The target was a DUF4189 domain-containing protein from Gammaproteobacteria, and the sequence used may represent just one domain of it.

Target sequence: MTLPRSIIFLSFFFAGASLAQTACPNGVAPGSPQCGPDSGTSRGDIPAPPPRPTGEWIKTWGAIAHSSSTGEAGSTVGKLSENEARDKATRQCAAGGATDCQVKLVYRNQCAALVASQGKSFFQASASKQKSIELATKVCEESNSGACSTVYSECSEPIFRKY

Starting binder, a 79-residue minibinder: MKEIYNVEYKGKKVEVVADWEDEDEVELTAYYVNDKGELVSLPEVLFYPKYYKSIEEAIEEYLEQQSERYGNFEELDKQ

The predicted pose of the binder on its target:
């Protein structure tokens, strides 16, 4: 019998599934012809263009504004233009009376994070919340001492518009 | 410049399109065919390749992110 079928099989299957690189830069014969004549390049046996889906994804913008004098921040996501995102974030930052709000980060179809330590703030955009936080935290830790903590993290996700 | 990657993610065959603005920015989007034979598109997400070991690593994170956002793609299948 094999075995204790359970857990061990699961592990092996996932470990073996590095086939994610079937175009195979490395799993097999990286950059090599067969497995990867198309590895990362558009060429010859290119698949047909995408079919017509039932709708489209509309890009959205987010922004973070910050007041250095008060420590207040304002943020927004899901705006249809950069200017709307900037304006909304600035107004939110100033809602408590801050007069020195400045947009520190603008991003689209991405996530962002604000990480702060004593008296300093760090802003980073990336494809995920986790990555944004990691990048901002790294900069925060490299800049000085003091505990770094996440103040804000959100994503500005595209909007689906059905045809 | 667009590049196409055909990958398998959690048993789904997914076509990922990488649209490079320059060497510093790439927009990833993807397509798959659901159980009803319909073409489903995934939302575009902007990536900075310098934070990844390879474009394949970025694609894996993109698909994981989309899977997490849309309940293993189930919410997209219902559109």
């Amino acid at each position: 019998m094999t075995l204790p079928r359970s857990i061990i099989f699961l592990s092996f299957f996932f470990a073996g599934a590095s086939l994610a690189q079937t175009a195979c830069p490395n799993g097999v014969a990286p950059g090599s012809p067969q497995c990867g004549p198309d590895s990362g390049t558009s060429r010859g046996d290119i698949p047909a263009p995408p079919p017509r889906p039932t709708g489209e994804w509309i890009k959205t913008w987010g922004a973070i504004a910050h007041s250095s004098s008060t420590g207040e921040a304002g943020s927004t996501v899901g705006k249809l233009s950069e200017n709307e995102a900037r304006d909304k974030a600035t107004r939110q930052c100033a809602a408590g009376g801050a007069t020195d709000c400045q947009v520190k980060l603008v991003y689209r179809n991405q996530c962002a994070a604000l990480v702060a330590s004593q008296g300093k703030s760090f802003f980073q955009a990336s494809a995920s919340k986790q990555k944004s936080i990691e990048l901002a935290t790294k900069v925060c830790e490299e800049s000085n001492s003091g505990a770094c903590s996440t103040v804000y993290s959100e994503c500005s996700e595209p909007i689906f518009r059905k045809y | 410049m667009k590049e196409i990657y055909n990958v398998e993610y959690k048993g789904k065959k997914v076509e990922v399109v990488a649209d490079w603005e320059d060497e510093d920015e790439v927009e990833l989007t993807a397509y798959y065919v659901n159980d009803k034979g319909e073409l489903v598109s995934l939302p575009e997400v902007l990536f900075y390749p310098k934070y990844y070991k390879s474009i394949e690593e970025a694609i894996e994170e993109y698909l994981e992110q989309q899977s997490e956002r849309y309940g293993n793609f189930e919410e997209l299948d219902k559109q």

The site on the target comprised a strand bearing W57 with the neighbouring P53 and K59, the segment R108–Q110, a stretch from Q124 to the helical K131 and L135, and E157, P158 and F160. The starting binder met it mainly through strands and loops spanning its residues 39–52. All structures and outcomes here came from computational prediction, and real binding may differ. Each candidate was built on the working design, the best up to that point, and compared with it.

## Candidate 1: Y70→H, L76→H

Both swaps lay in binder helices, where Y70 grazed target W57 and L76 packed against it. Predicted affinity was lower, and neither was kept. H70 still grazed W57, but H76 made no stable contact. The pose shifted, adding contacts with target T54 and losing one with K59. Histidine may have covered the tryptophan less well than the nonpolar leucine, though neither swap was tested alone.

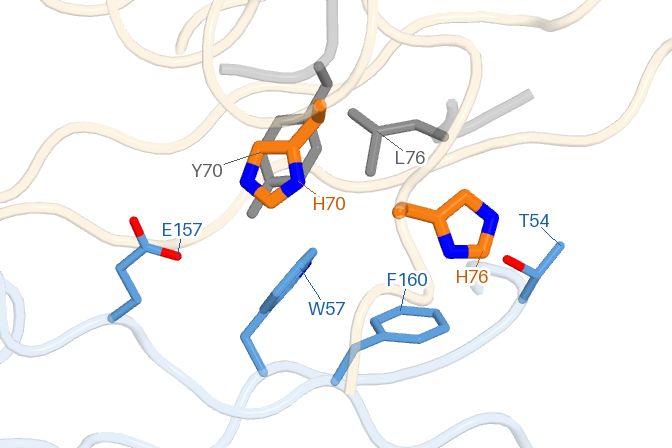
Y70→H and L76→H near target T54, W57, E157 and F160, with old side chains gray, new ones orange and target residues blue. The close-ups each come from a single predicted structure, whose polar contacts are dashed; the description keeps to bonds found in a majority of the models.

## Candidate 2: E38→N

Binder E38, in the fourth strand, had no lasting contact with the target. The swap gave higher predicted affinity and entered the working design. In a shifted pose, N38 packed on target T54, and the backbone of binder Q79 hydrogen-bonded to the same threonine. A shorter, neutral side chain probably settled more easily against this small polar residue.

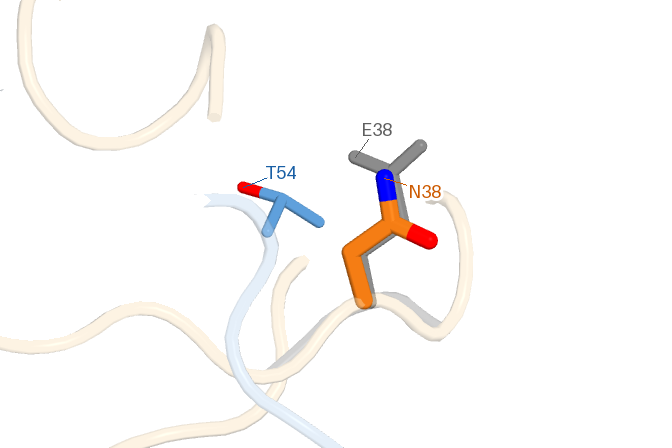
E38→N beside target T54, with the old binder overlaid on the new pose.

## Candidate 3: S41→R, L42→A

Binder S41, also in the fourth strand, hydrogen-bonded to target W57 through both backbone and side chain, while L42 in the following loop only brushed it. Predicted affinity was much lower, so the pair was discarded. The pose moved, R41 kept only the backbone bond, and A42 still brushed W57. A long, charged arginine may have fitted poorly here, but the trimmed leucine could also have mattered.

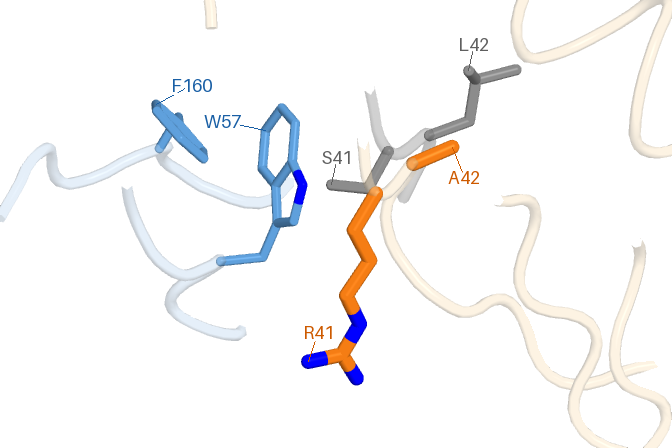
S41→R and L42→A near target W57 and F160.

## Candidate 4: N6→Y, S41→A

Binder N6, in the first strand, lightly touched target L10, and S41 was bonded to W57 as before. The candidate had lower predicted affinity and was set aside. Y6 made no steady contact, and A41 retained just the backbone bond. Binder L76 also lost W57, and Q79 lost T54. Alanine perhaps gave up the serine's hydrogen bond without adding packing in return, although its effect was not separated from that of Y6.

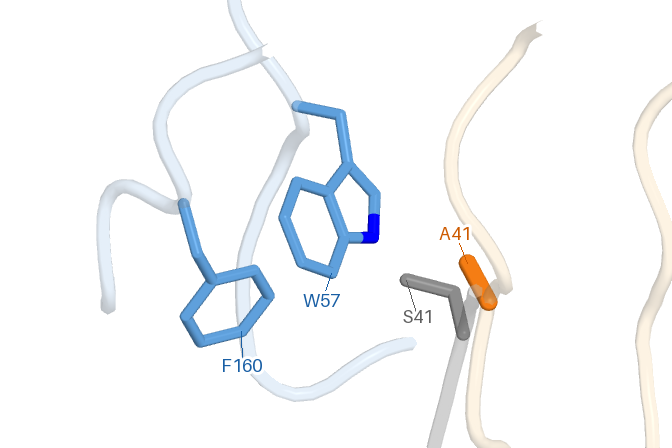
S41→A near target W57 and F160.

## Candidate 5: T29→E

Binder T29 sat in the third strand without a stable target contact. This single swap left predicted affinity much lower and was not adopted. E29 found no partner either. As the pose shifted, binder Y48 lost its packing on target Q110 and L76 on W57, while other contacts formed at T54 and S128. The effect seemed indirect, and the contacts did not explain its size.

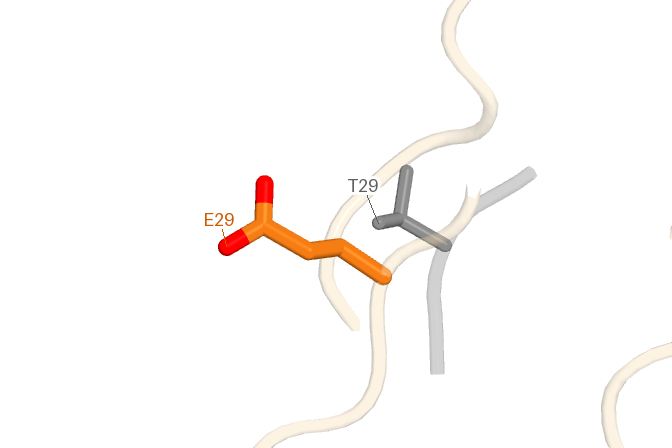
T29→E, with no target residue near enough to be drawn.

## Candidate 6: E27→R, P43→G, F47→Y

Binder E27 formed a salt bridge with target R108, the loop residue P43 packed on W57 and P158, and F47 in the fifth strand rested on A127. Predicted affinity was far lower, with no reliable pose, and the working design stood. New contacts could not be assigned. Placing arginine opposite R108, loosening the loop with glycine and adding a hydroxyl near A127 were all plausible causes.

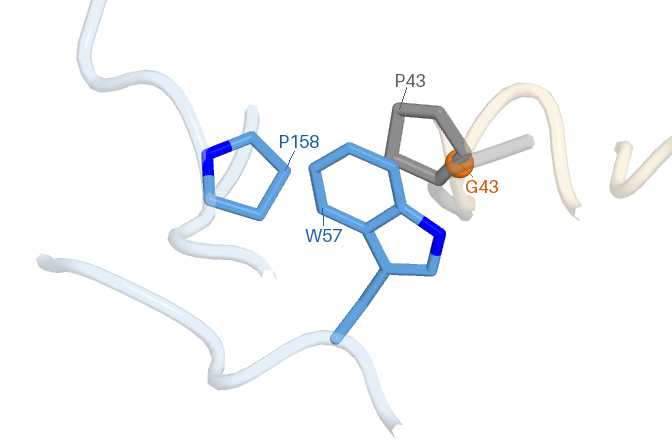
P43→G near target W57 and P158, with the variant overlaid on the earlier pose.

## Candidate 7: S41→P, L46→T

Binder S41 made its hydrogen bonds to target W57, while L46, in the fifth strand, packed on Q110 and bonded to it through the backbone. Predicted affinity was higher, and both swaps were carried forward.

P41 kept the backbone bond and packed on target P53, W57 and F160. T46 still packed on Q110, hydrogen-bonded to the R108 backbone and paired backbone to backbone with N109. In the shifted pose, binder E25 gained a salt bridge with R108, though some packing on K131 and E157 was lost. Proline's compact ring probably suited the cluster of target rings, and threonine's hydroxyl the exposed backbone, but their shares were unresolved.

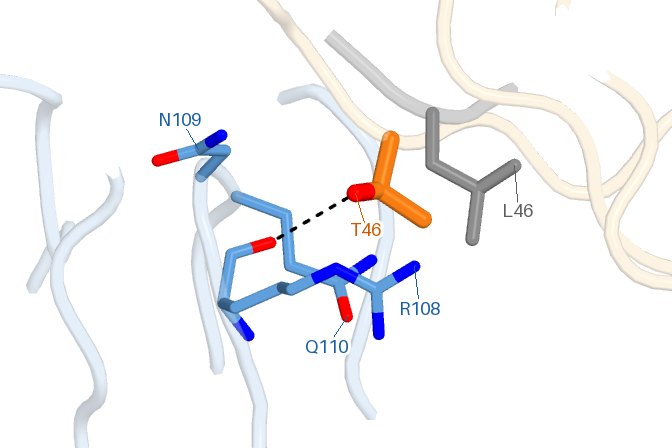
L46→T beside target R108, N109 and Q110.

## Candidate 8: V40→M, L42→R, F47→W

Binder V40 and L42 made glancing contact with target T54 and W57, respectively, and F47 packed on A127. The candidate was dropped, as predicted affinity was much lower and its placement was uncertain. All three swaps added bulk, so crowding was possible, but no contacts were available to confirm it.

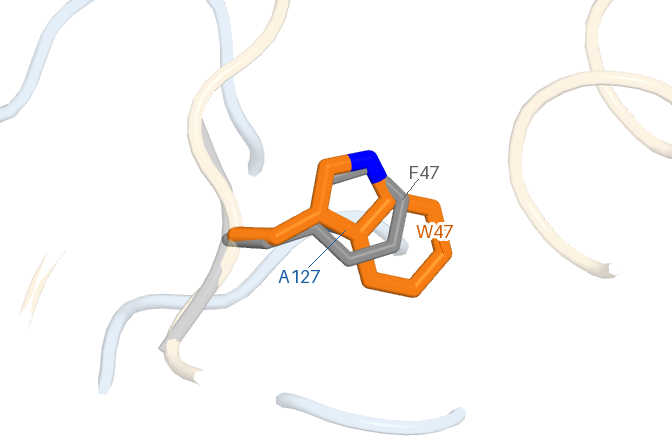
F47→W near target A127, with the variant overlaid on the earlier pose.

## Candidate 9: E25→R, Y51→M, Q79→S

Binder E25 was salt-bridged to target R108, and the terminal Q79 hydrogen-bonded to T54. Y51, in a binder loop, bonded to Q124, made a backbone hydrogen bond with K131 and packed on L135. Together the swaps gave much lower predicted affinity, and none was retained.

The pose shifted, R25 had no steady partner, and M51 kept only the L135 packing. S79 contacted target F160 and K162 instead of T54. The charge reversal near R108 and the missing tyrosine hydrogen bonds may both have contributed.

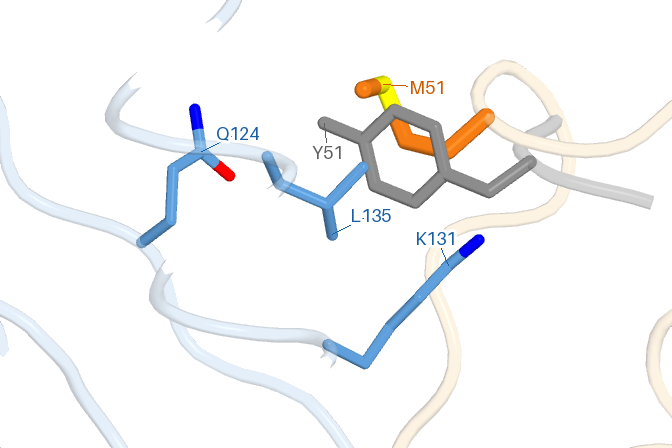
Y51→M near target Q124, K131 and L135.

## Candidate 10: N38→H, P41→R, L42→A

Binder N38 packed on target T54, P41 lay against P53, W57 and F160 with a backbone bond to W57, and L42 skimmed W57. Predicted affinity was far lower, no pose could be trusted, and the swaps were rejected. R41 and A42 had also appeared together in candidate 3, which cast suspicion on the pair without separating them or clearing H38.

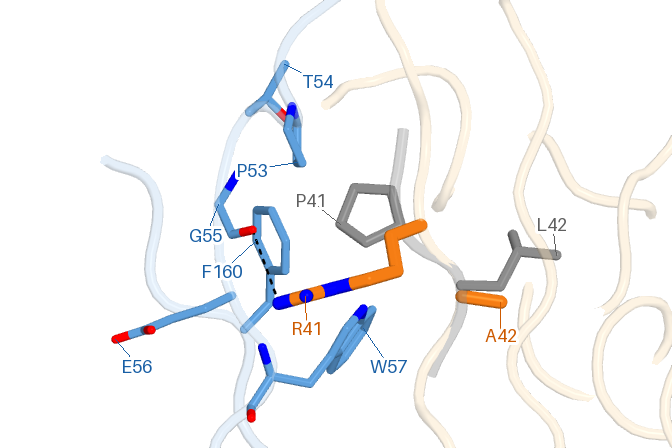
P41→R and L42→A near target P53, T54, W57 and F160.

## Candidate 11: E21→F, P43→I

Binder E21, in the second strand, was in marginal contact with target R108, and P43 packed on W57 and P158. Much lower predicted affinity left the working design unchanged. The binder took a different pose, with F21 making no stable contact and I43 only grazing W57. The branched isoleucine may have reshaped the loop, or losing an acid near R108 may have mattered.

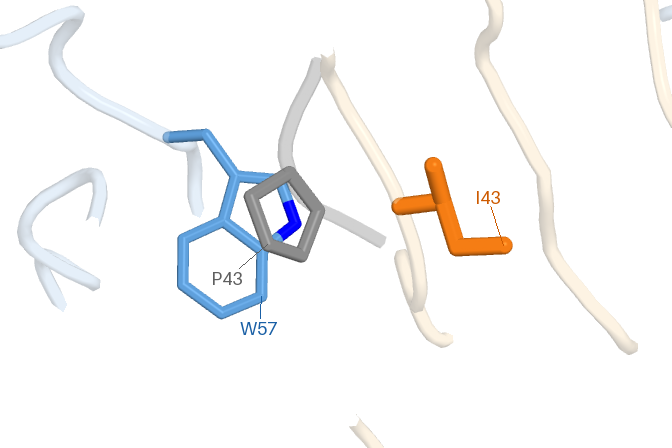
P43→I near target W57, with the old binder overlaid on the new pose.

## Candidate 12: G37→N, Y51→F

Binder G37, in the fourth strand, had no steady target contact, whereas Y51 engaged Q124, K131 and L135. Predicted affinity was again much lower, and the pair was not kept. N37 brushed target P51 and R52, and binder P41 lost its packing on P53. F51 lost the hydrogen bonds and the L135 packing, merely grazing Q124. As in candidate 9, this suggested that the tyrosine hydroxyl helped anchor the loop, though replacing the glycine could also have been costly.

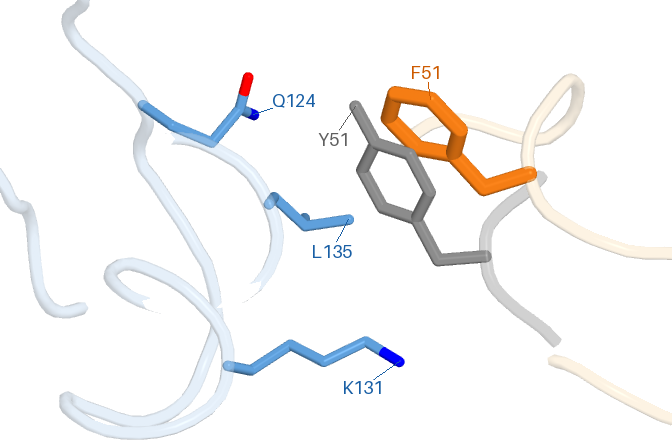
Y51→F near target Q124, K131 and L135.

## Candidate 13: E27→A, P43→E, Q65→D

Binder E27 bridged to target R108 and hydrogen-bonded to N109, P43 lay on W57 and P158, and Q65, in the first helix, bonded to the A127 backbone. With far lower predicted affinity and no dependable pose, this candidate was discarded. Alanine could not form the salt bridge, aspartate could not donate glutamine's hydrogen bond, and E43 put an acid near target E157. Any of these might have been responsible.

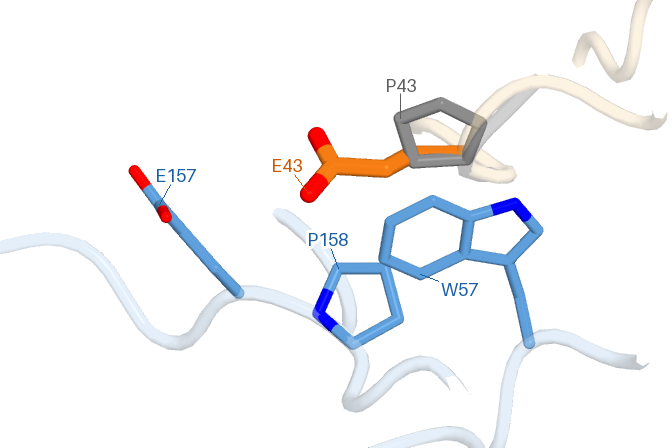
P43→E near target W57, E157 and P158, with the variant overlaid on the earlier pose.

## Candidate 14: E15→K, E44→M

Binder E15, in the second strand, made no lasting target contact. The loop residue E44 formed a salt bridge with target K59 and a hydrogen bond with N109. Predicted affinity was higher, and this became the working design.

K15 stayed without a partner, while M44 packed on target W57, N109 and P158. The pose shifted, and binder P41 lost F160. Flexible, nonpolar methionine plausibly gained more by covering these rings than the polar contacts had supplied, although K15 also changed the binder's charge.

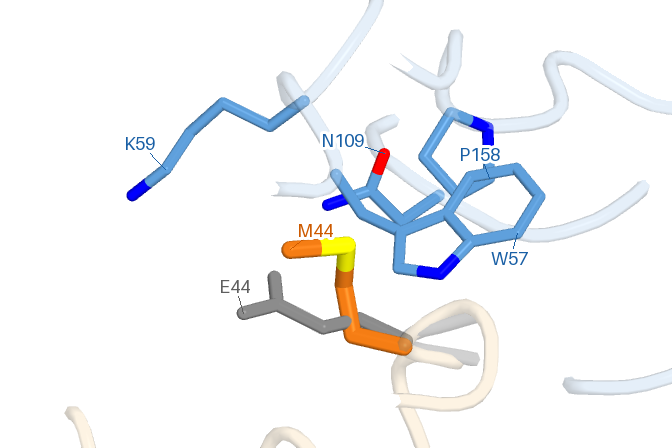
E44→M near target W57, K59, N109 and P158.

## Candidate 15: P43→Q

Binder P43 still packed on target W57 and P158. Predicted affinity was essentially unchanged, so the proline stayed. Q43 packed on the same residues. In a shifted pose, binder L42 gained a backbone bond to W57, P41 regained F160 and E21 bridged to R108, while M44 lost N109 and R69 lost its salt bridge with E157. Gains and losses apparently balanced, suggesting that proline itself was dispensable here.

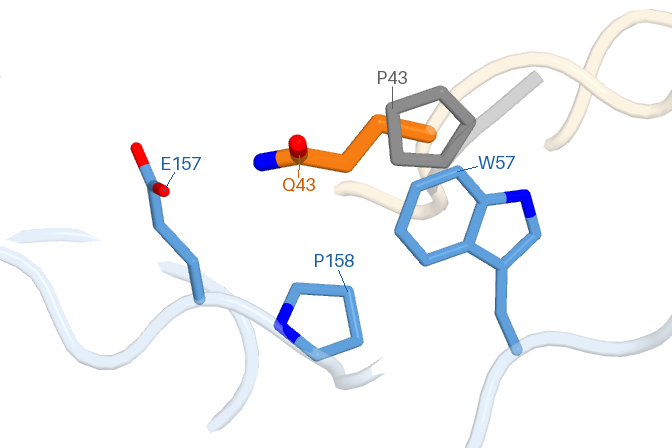
P43→Q near target W57, E157 and P158.

## Candidate 16: P43→Q, K53→D

Binder P43 rested on target W57 and P158, and binder K53, in a loop, had no stable target contact. This combination had lower predicted affinity and was not adopted. Q43 preserved the packing and D53 found no partner, but the pose moved. Binder E25 and E27 both lost their salt bridges with R108, and E27 its bond to N109. Since Q43 alone had been neutral, D53 was the likely cause, apparently acting indirectly.

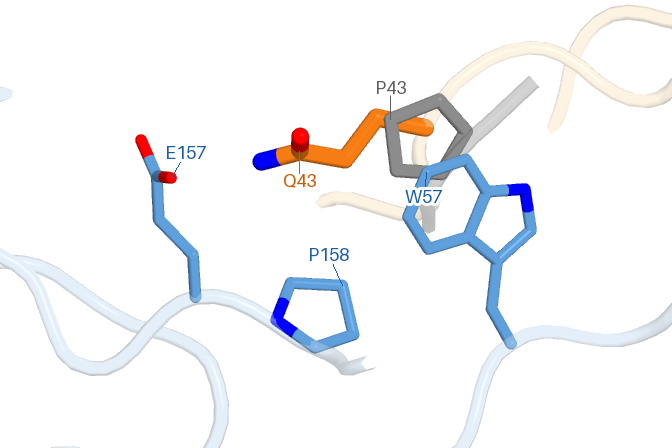
P43→Q near target W57, E157 and P158, with the old binder overlaid on the new pose.

## Candidate 17: T29→E, D35→K, P43→Q

Neither binder T29 nor the loop residue D35 touched the target steadily, while P43 packed on W57 and P158. Predicted affinity was higher, and all three swaps were kept.

E29 grazed target W57, K35 had no steady partner, and Q43 maintained the packing. With the pose shifted, binder Y31 packed on P53, P41 regained F160 and L42 bonded to W57 through its backbone, while R69 lost E157. Those gains had also appeared in candidate 16, but here the R108 salt bridges survived. The benefit could not be assigned to one swap, and the contrast with candidate 5 suggested that the effect of E29 depended on the surrounding sequence.

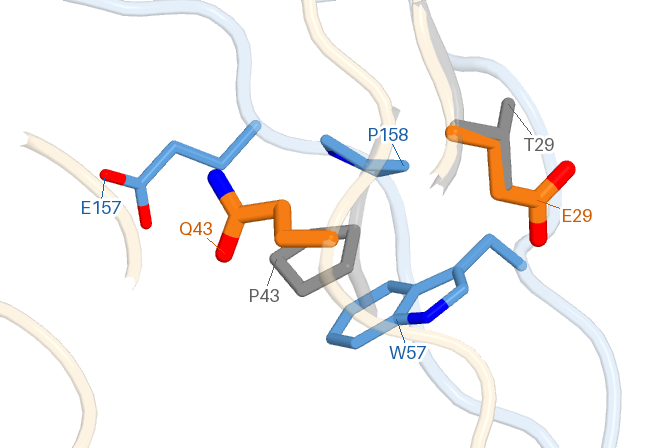
P43→Q and T29→E near target W57, E157 and P158, with the old binder overlaid on the new pose.

## The resulting design

Candidate 17 was the best overall, with a confidently modelled interface and much higher predicted affinity than the start. It carried E15→K, T29→E, D35→K, E38→N, S41→P, P43→Q, E44→M and L46→T.

Final sequence: MKEIYNVEYKGKKVKVVADWEDEDEVELEAYYVNKKGNLVPLQMVTFYPKYYKSIEEAIEEYLEQQSERYGNFEELDKQ

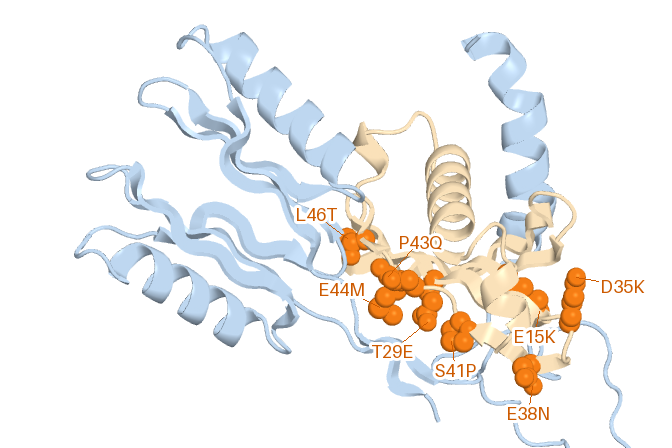
The final complex, with the target pale blue, the binder pale orange and side chains that differ from the start as orange spheres.

## What the predictions favored

The predictions favored close packing around target W57 and its neighbours P53, P158 and F160, supplied by proline at binder position 41, proline or glutamine at 43, and methionine at 44. Neutral asparagine at 38 suited target T54.

The polar part of the site favored glutamates at binder 25 and 27 facing target R108, and threonine at 46 bonding along R108–Q110. The best design also retained binder Y48 on Q110, V45 and F47 on A127, Q65 bonded to the A127 backbone, and Y51 bonded to Q124 while packing on K131 and L135.

The predictions disfavored candidates that removed the acids facing R108, replaced binder Y51, enlarged F47, paired R41 with A42, or put glycine, isoleucine or glutamate at 43. Each of these came with other swaps, so the warnings remained tentative. Binder positions 29 and 53 appeared to matter despite little direct contact, so such positions were best judged in the context of the whole design.